Client: The target is a plasmid maintenance system killer protein from Microbacteriaceae.

Its sequence is: MAKAERVDRPLKKSEFQIVYGSSEAKKGWRDLLATQRSQLVDAWNLLTTDPFAHNAQIHPLKGSLGIVTRGGVEHVQRQCELSQGARIWFYVDDMNFVVVKVHTRHPNQTK

The starting design, a 75-residue minibinder, is: SEEERRREEVREYVRDAKETIMEHMKRKGIKDREFQRRIKEILERLIANPASAREAWRILEEILRMIREWRKRNQ

The two are predicted to dock like this:
């Protein structure tokens, strides 16, 4: 890896910062970067600007998966679907896009 | 138009969230008809006149807080 210092991409105040909600989320995100980087990069703009979209890519999770509890606080959990069946489960907390879990292929719970 | 598409996206988002929230209340054993009606009315008004996606999200979070507080007092 080059020793040059990176310039981070700035965020507008209206954009969401993607954050890990757990070590499991971090591991899944890293696996996704390693195997589906282009798809994740293509999704980044949507996730940081419009996580409340309702379309083929972003939609609510059904049943008990639709609510996730963190620190005693309930959140509406949603999913972002990438090509090849990878999925990111997330909730929004203020200006944070909180990654709950990453599935690098179709999870059994989405049937 | 793009504005109409965005508004419909917010409406669809709230409709799906309503289903999720009503199922959540049922799963938590909330049987109080007045409280159920109060929550349903907030959601139906939001669907009828959708705000921005961010404002809709804030209202949904408030609803979840209301449910949590109700449960603390009544269960």
């Amino acid at each position: 890896m080059a020793k040059a210092e990176r310039v981070d991409r700035p965020l507008k105040k209206s954009e969401f910062q993607i954050v890990y909600g757990s070590s499991e989320a971090k591991k899944g995100w890293r696996d996704l970067l390693a195997t589906q980087r282009s798809q994740l990069v293509d999704a980044w703009n949507l996730l940081t600007t419009d996580p409340f979209a309702h379309n083929a890519q972003i939609h609510p999770l059904k049943g008990s998966l639709g609510i996730v509890t963190r620190g005693g606080v309930e959140h509406v959990q949603r999913q972002c679907e990438l090509s090849q069946g990878a999925r990111i489960w997330f909730y929004v907390d203020d200006m944070n896009f909180v990654v709950v879990k990453v599935h690098t292929r179709h999870p059994n719970q989405t049937k | 138009s793009e504005e109409e598409r965005r508004r419909e996206e917010v409406r669809e988002y709230v409709r799906d969230a309503k289903e999720t929230i009503m199922e959540h209340m049922k799963r938590k054993g909330i049987k109080d008809r007045e409280f159920q009606r109060r929550i349903k009315e907030i959601l139906e008004r939001l669907i009828a006149n959708p705000a921005s996606a961010r404002e809709a999200w804030r209202i949904l979070e408030e609803i979840l807080r209301m449910i949590r507080e109700w449960r603390k007092r009544n269960q």

What is the site like?

Consultant: It spans strands and loops of the target, mixing nonpolar side chains such as Phe52 and Ile67 with polar ones such as His54, Glu74 and Arg78. The binder faces it with its first and third helices. All structures and outcomes here come from computed models of the complex, not from measurements.

Client: What do E23K and R27K do in the binder's first helix?

Consultant: They are expected to hurt, so the starting design stays. Glu23 only grazes target Gly63, and Lys23 finds no steady partner. Arg27 rests against target Ser64, which Lys27 hardly reaches. That looser edge may explain the result, although contacts also change elsewhere.

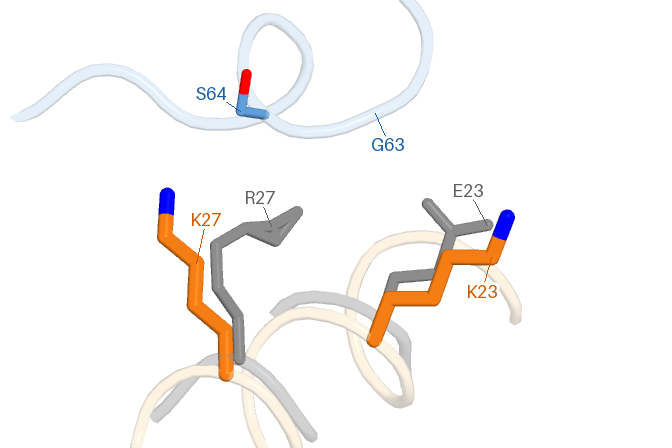
R27K and E23K beside target Gly63 and Ser64, with old side chains in gray, new ones in orange and target residues in blue. Throughout, dashed lines are the polar contacts of just the one model drawn; a bond that most other predictions lack is treated as absent in the text.

Client: What about T20Y with L64K?

Consultant: This mutant is a far poorer predicted binder. Binder Thr20 and Leu64 normally meet target Ile67 from separate helices. A bulky ring and a charge may suit that nonpolar spot badly, but the mutant cannot be placed reliably, so its contacts are unknown.

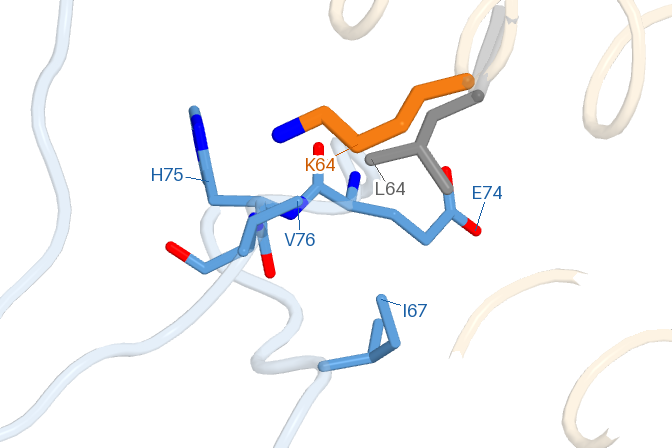
L64K laid onto the earlier pose, near target Ile67, Glu74, His75 and Val76.

Client: And E9T with W57H?

Consultant: The pair is predicted to improve binding, and both edits enter the best design so far. In the first helix, Glu9 sits near the similarly negative target Asp50, so neutral Thr9 plausibly relieves repulsion. In the third, His57 gives up tryptophan's packing on target Asp93 and Asp94 but keeps Phe52 and Val92, including the backbone hydrogen bond to Val92. Neither edit can be credited alone.

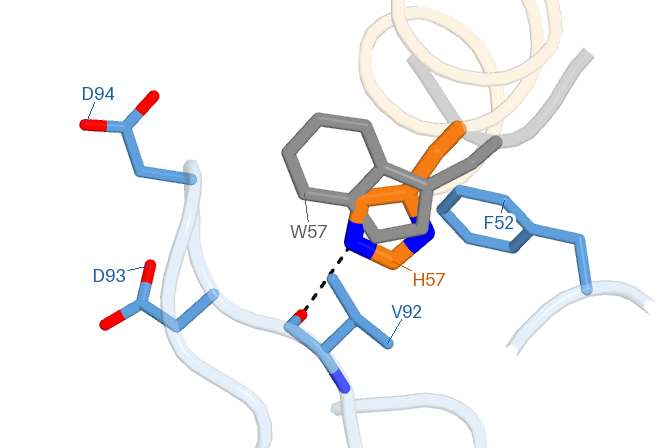
W57H with target Phe52, Val92, Asp93 and Asp94.

Client: How do D16N and R54Q fare on that new background?

Consultant: They are predicted to be tolerated, without a gain, and are not kept. Asn16 preserves aspartate's contacts with target His54 and Pro60 but loses the salt bridge to Arg78. Binder Gln54 trades arginine's contacts with target Asp94 and Met95 for Phe16. Two salt bridges go, suggesting that neither is essential here.

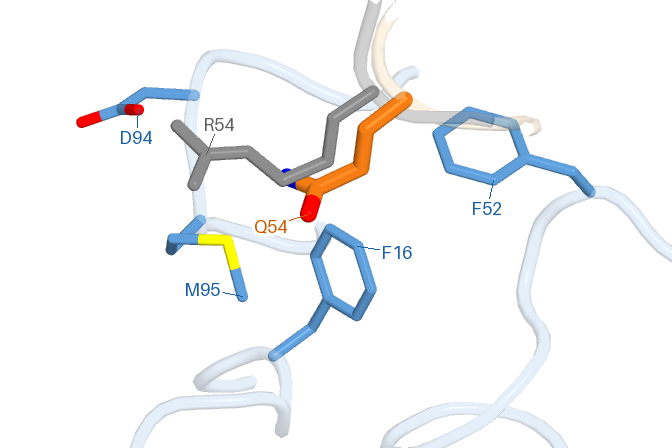
R54Q with target Phe16, Phe52, Asp94 and Met95.

Client: What happens with R27S and H57M?

Consultant: The mutant is expected to be a much weaker binder. Short Ser27 loses arginine's packing on target Ser64 and its hydrogen bond to the Gly63 backbone. Met57 still lies against target Phe52 and Val92 but lacks histidine's backbone hydrogen bond. Losing both polar anchors is a likely cause.

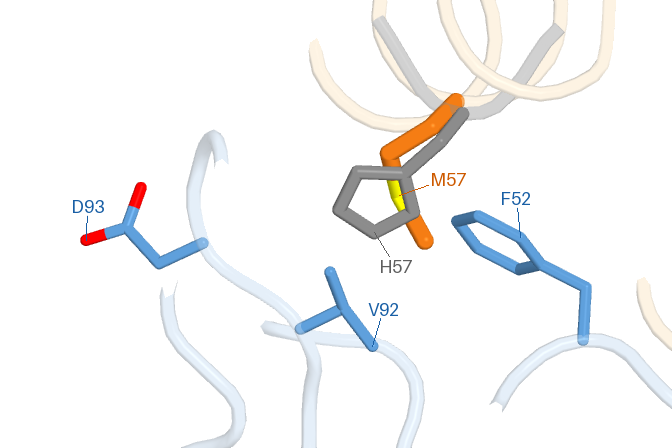
H57M with target Phe52, Val92 and Asp93.

Client: And Y13E together with L64V?

Consultant: They are predicted to be very damaging. Binder Tyr13 lies against target Phe52 and Arg78, whereas Glu13 meets His54 and Pro60 and forms a salt bridge with Arg78. The smaller Val64 retains target Glu74 but loses Ile67 and His75. The new charge pair apparently cannot make up for the lost packing.

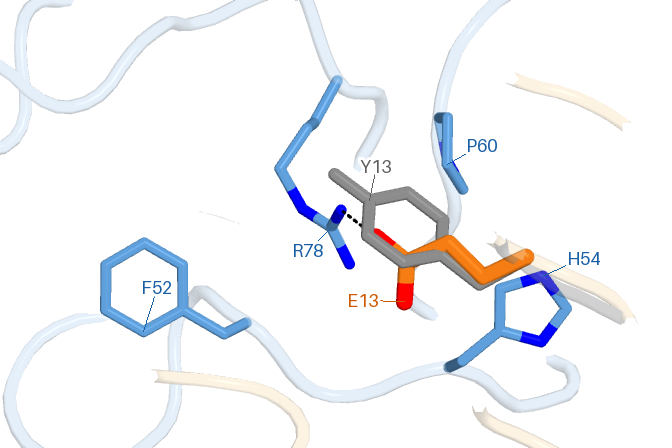
Y13E with target Phe52, His54, Pro60 and Arg78, the old binder laid onto the new pose.

Client: What do T9L and A53E bring?

Consultant: This mutant is expected to be a stronger binder and becomes the best design so far. Leu9 packs against target His54, which Thr9 only brushes. On the third helix, Ala53 touches just target Phe52, while Glu53 also hydrogen-bonds to His54 and pairs with positive Arg78. Both longer side chains seem to complement this patch. The pose also shifts, bringing binder Asp16 to target Lys62 and Gly63, and moving binder Tyr13 from target Phe52 and Arg78 to Pro60.

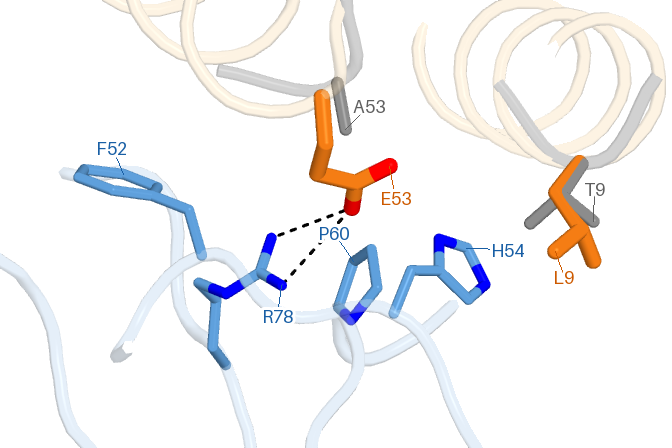
A53E and T9L with target Phe52, His54, Pro60 and Arg78, the old binder laid onto the new pose.

Client: What about adding E23K and K28Y?

Consultant: Predicted binding is about the same, so neither is kept. Binder position 23 has no steady partner either way. Tyr28 gains a hydrogen bond to target Glu74 that lysine lacks, but binder His24 loses its contact there, perhaps cancelling the benefit.

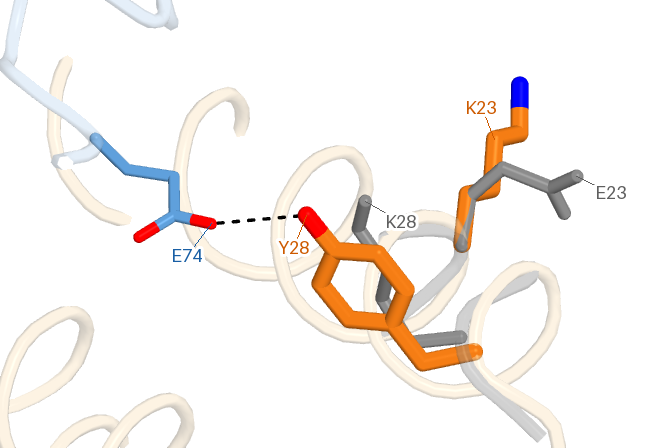
K28Y and E23K with target Glu74.

Client: And if K28Y comes with E41R instead?

Consultant: That pair is expected to neither help nor hurt, and is also left out. Tyr28 again bonds to target Glu74, while position 41, on the binder's second helix, makes no lasting contact before or after. An extra hydrogen bond need not be an advantage.

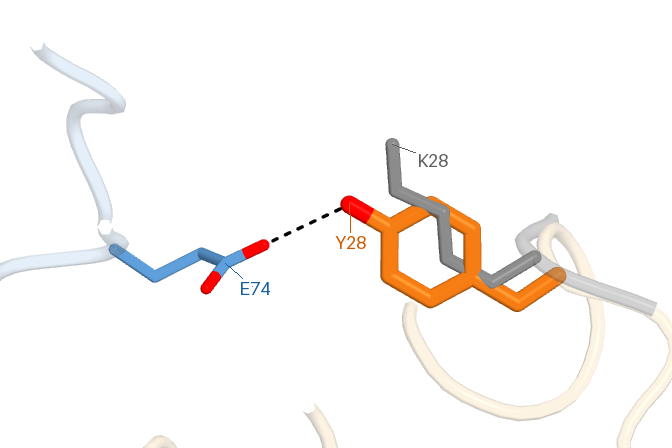
K28Y beside target Glu74.

Client: How does L9E with E53Q compare?

Consultant: It is predicted to impair binding severely. Glu9 scarcely reaches target His54, where leucine packs. Gln53 keeps only target Phe52, losing His54 and Arg78. Glutamine resembles glutamate in shape but has no charge for a salt bridge, which may account for part of the drop.

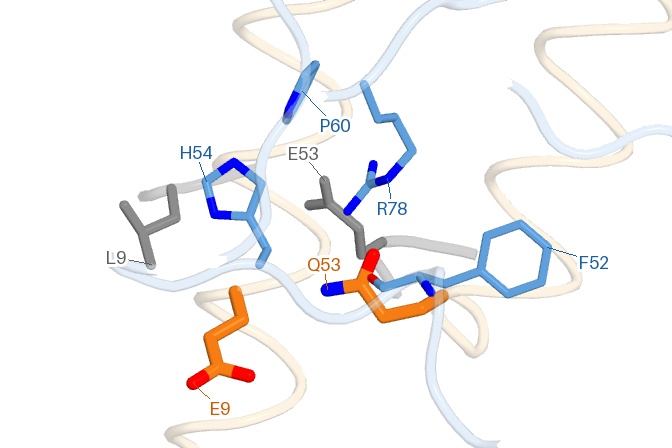
E53Q and L9E with target Phe52, His54, Pro60 and Arg78.

Client: What about L9E with R27K?

Consultant: This too is a much poorer predicted binder. Glu9 still meets target His54, and binder position 27 has no steady contact either way, though binder Glu53 loses target Phe52. The contacts explain little, but glutamate's recurrence in poorer designs suggests that a negative charge is unwelcome at position 9.

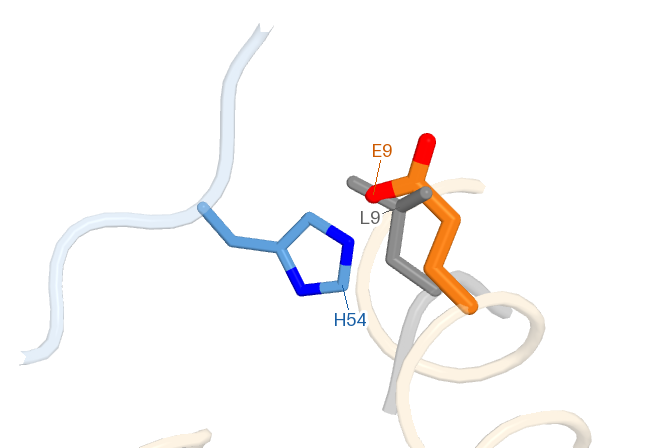
L9E beside target His54.

Client: And H24L with E53M?

Consultant: These edits are expected to hurt badly. Leu24 only skims target Ile67 and Glu74, where histidine sits snugly. Met53 touches target His54 but loses glutamate's hydrogen bond there, along with Phe52 and the Arg78 salt bridge. A new bridge from binder Lys28 to target Glu74 apparently cannot compensate.

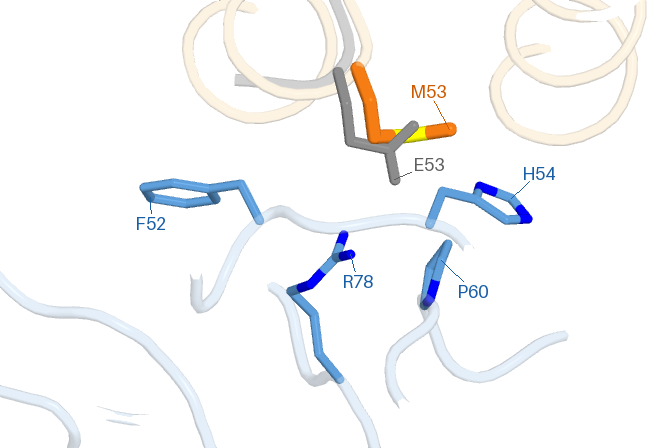
E53M with target Phe52, His54, Pro60 and Arg78.

Client: What comes of T20Q and H57W?

Consultant: They are predicted to be tolerated but bring no advantage, so the best design so far stands. Gln20 stays against target Gly63 but loses threonine's hydrogen bond there and its Ile67 contact. Trp57 adds target Val92 to histidine's Phe52 and Val76 contacts. The gains and losses may balance.

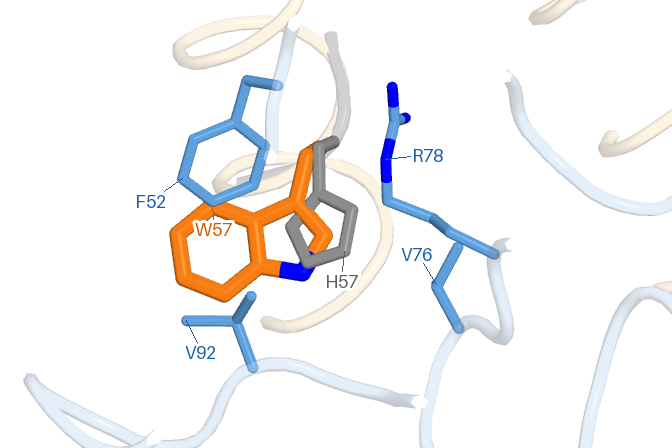
H57W with target Phe52, Val76, Arg78 and Val92.

Client: How about T20I with E61K?

Consultant: The result is expected to be a far weaker binder. Ile20 packs on target Pro60, Gly66 and Ile67, but its side chain cannot hydrogen-bond to Gly63. On the third helix, Lys61 pairs with target Asp93, abandoning glutamate's hold on His75 and the Val76 backbone. The pose shifts and binder Leu9 leaves target His54, suggesting that those backbone bonds help seat the helices.

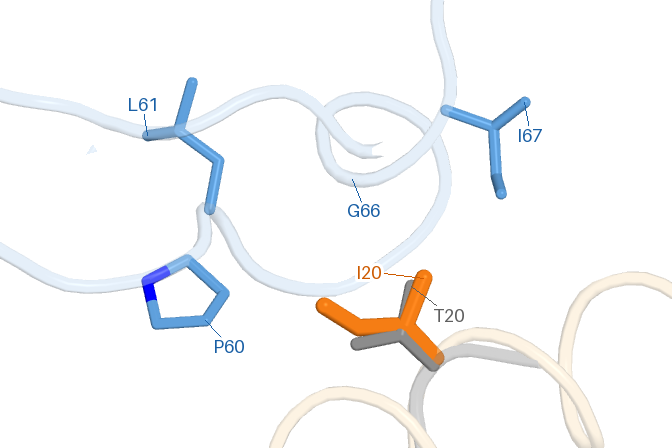
T20I with target Pro60, Leu61, Gly66 and Ile67, the old binder laid onto the new pose.

Client: And E53F with L64Q?

Consultant: Together they are predicted to be highly damaging. No trustworthy pose emerges, so any explanation is tentative. Phe53 cannot reproduce glutamate's salt bridge with target Arg78, and Gln64 puts a polar group where leucine covers target Ile67.

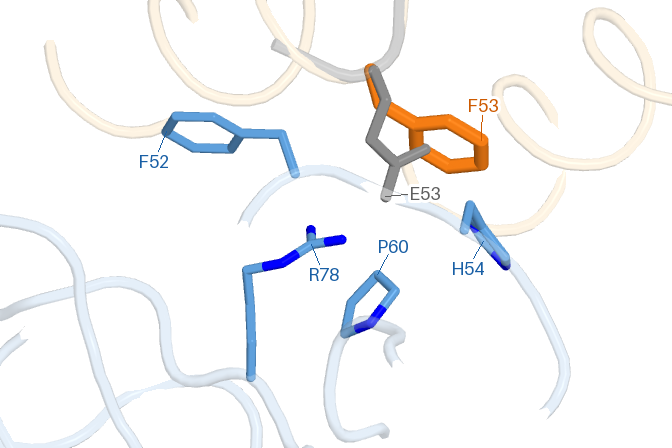
E53F laid onto the earlier pose, near target Phe52, His54, Pro60 and Arg78.

Client: What do D16P and L64I do?

Consultant: They are predicted to impair binding greatly. Pro16 loses aspartate's contacts with target Lys62 and Gly63, and proline may distort the first helix. Ile64 keeps target Ile67 and Glu74 but misses His75. Binder Glu53 also loses its bridge to target Arg78, so the disturbance spreads beyond the edited positions.

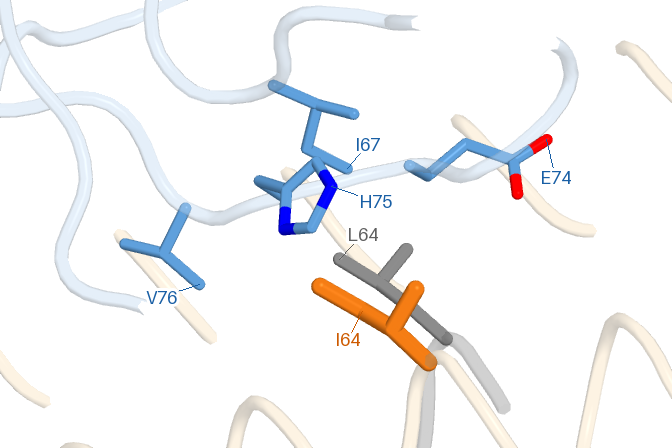
L64I with target Ile67, Glu74, His75 and Val76.

Client: What about T20N with E61I?

Consultant: This is a far poorer predicted binder. Asn20 keeps target Ile67 but bonds to the backbone of target Leu61 instead of Gly63. Binder Ile61 still touches target Val76, without glutamate's hydrogen bond or His75 contact. Packing alone seems an inadequate substitute there, though either edit could be responsible.

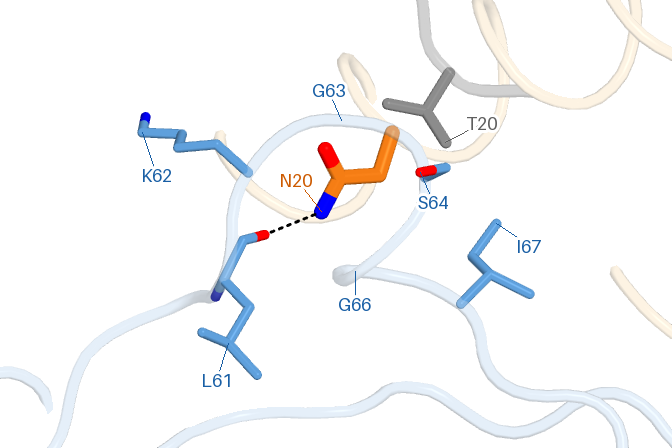
T20N with target Leu61, Gly63, Ile67 and their neighbours.

Client: And Y13F with E61R?

Consultant: They are expected to hurt considerably. Phe13 rests on target Pro60 just as tyrosine does. Arg61 merely grazes target Val76 and Val92, losing glutamate's backbone bond, and binder Glu53 packs less against target Arg78. The contacts point toward position 61, although its effect is not isolated.

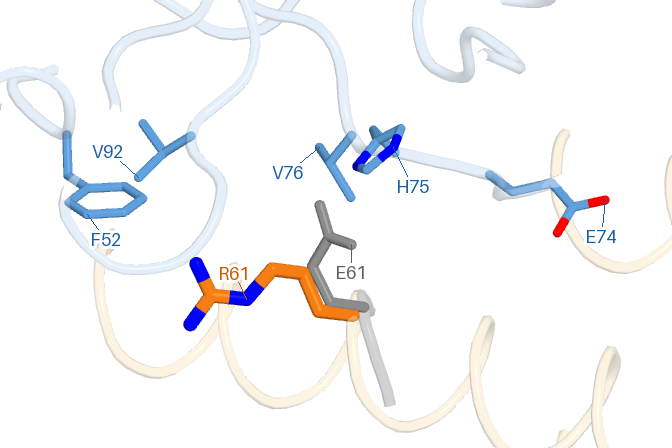
E61R with target Phe52, Glu74, His75, Val76 and Val92.

Client: Which design is best overall?

Consultant: The one carrying E9L, A53E and W57H relative to the start. It is expected to be a much stronger binder, and its interface is modelled with confidence.

Its sequence is: SEEERRRELVREYVRDAKETIMEHMKRKGIKDREFQRRIKEILERLIANPASEREAHRILEEILRMIREWRKRNQ

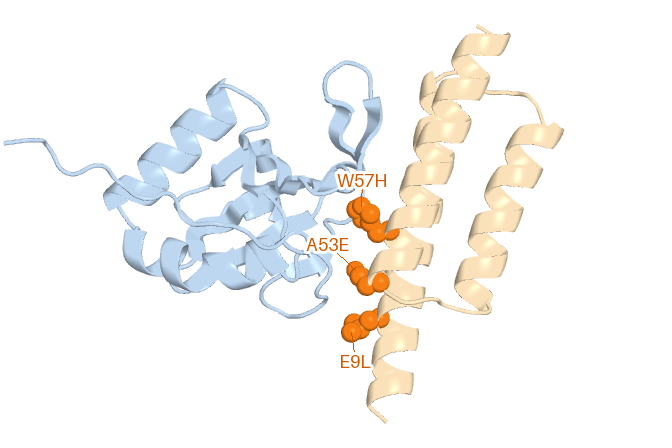
The whole final complex, with the target pale blue, the binder pale orange and side chains that differ from the start as orange spheres.

Client: So what does this target want from a binder?

Consultant: The predictions favor nonpolar Leu9 against target His54, and negative Glu53 reaching target Phe52, His54 and Arg78. They favor side chains that hydrogen-bond to the target's backbone, with binder Asp16 and Thr20 at Gly63, and binder Glu61 at Val76. Binder His24 and Leu64 cover target Ile67 and Glu74, binder Tyr13 rests on target Pro60, and a histidine or tryptophan ring at binder position 57 suits target Phe52.

They disfavor glutamate at binder position 9, proline at 16, an uncharged residue at 53, a positive or nonpolar one at 61, and replacing Leu64. Since the edits come in pairs, each of these preferences is an inference.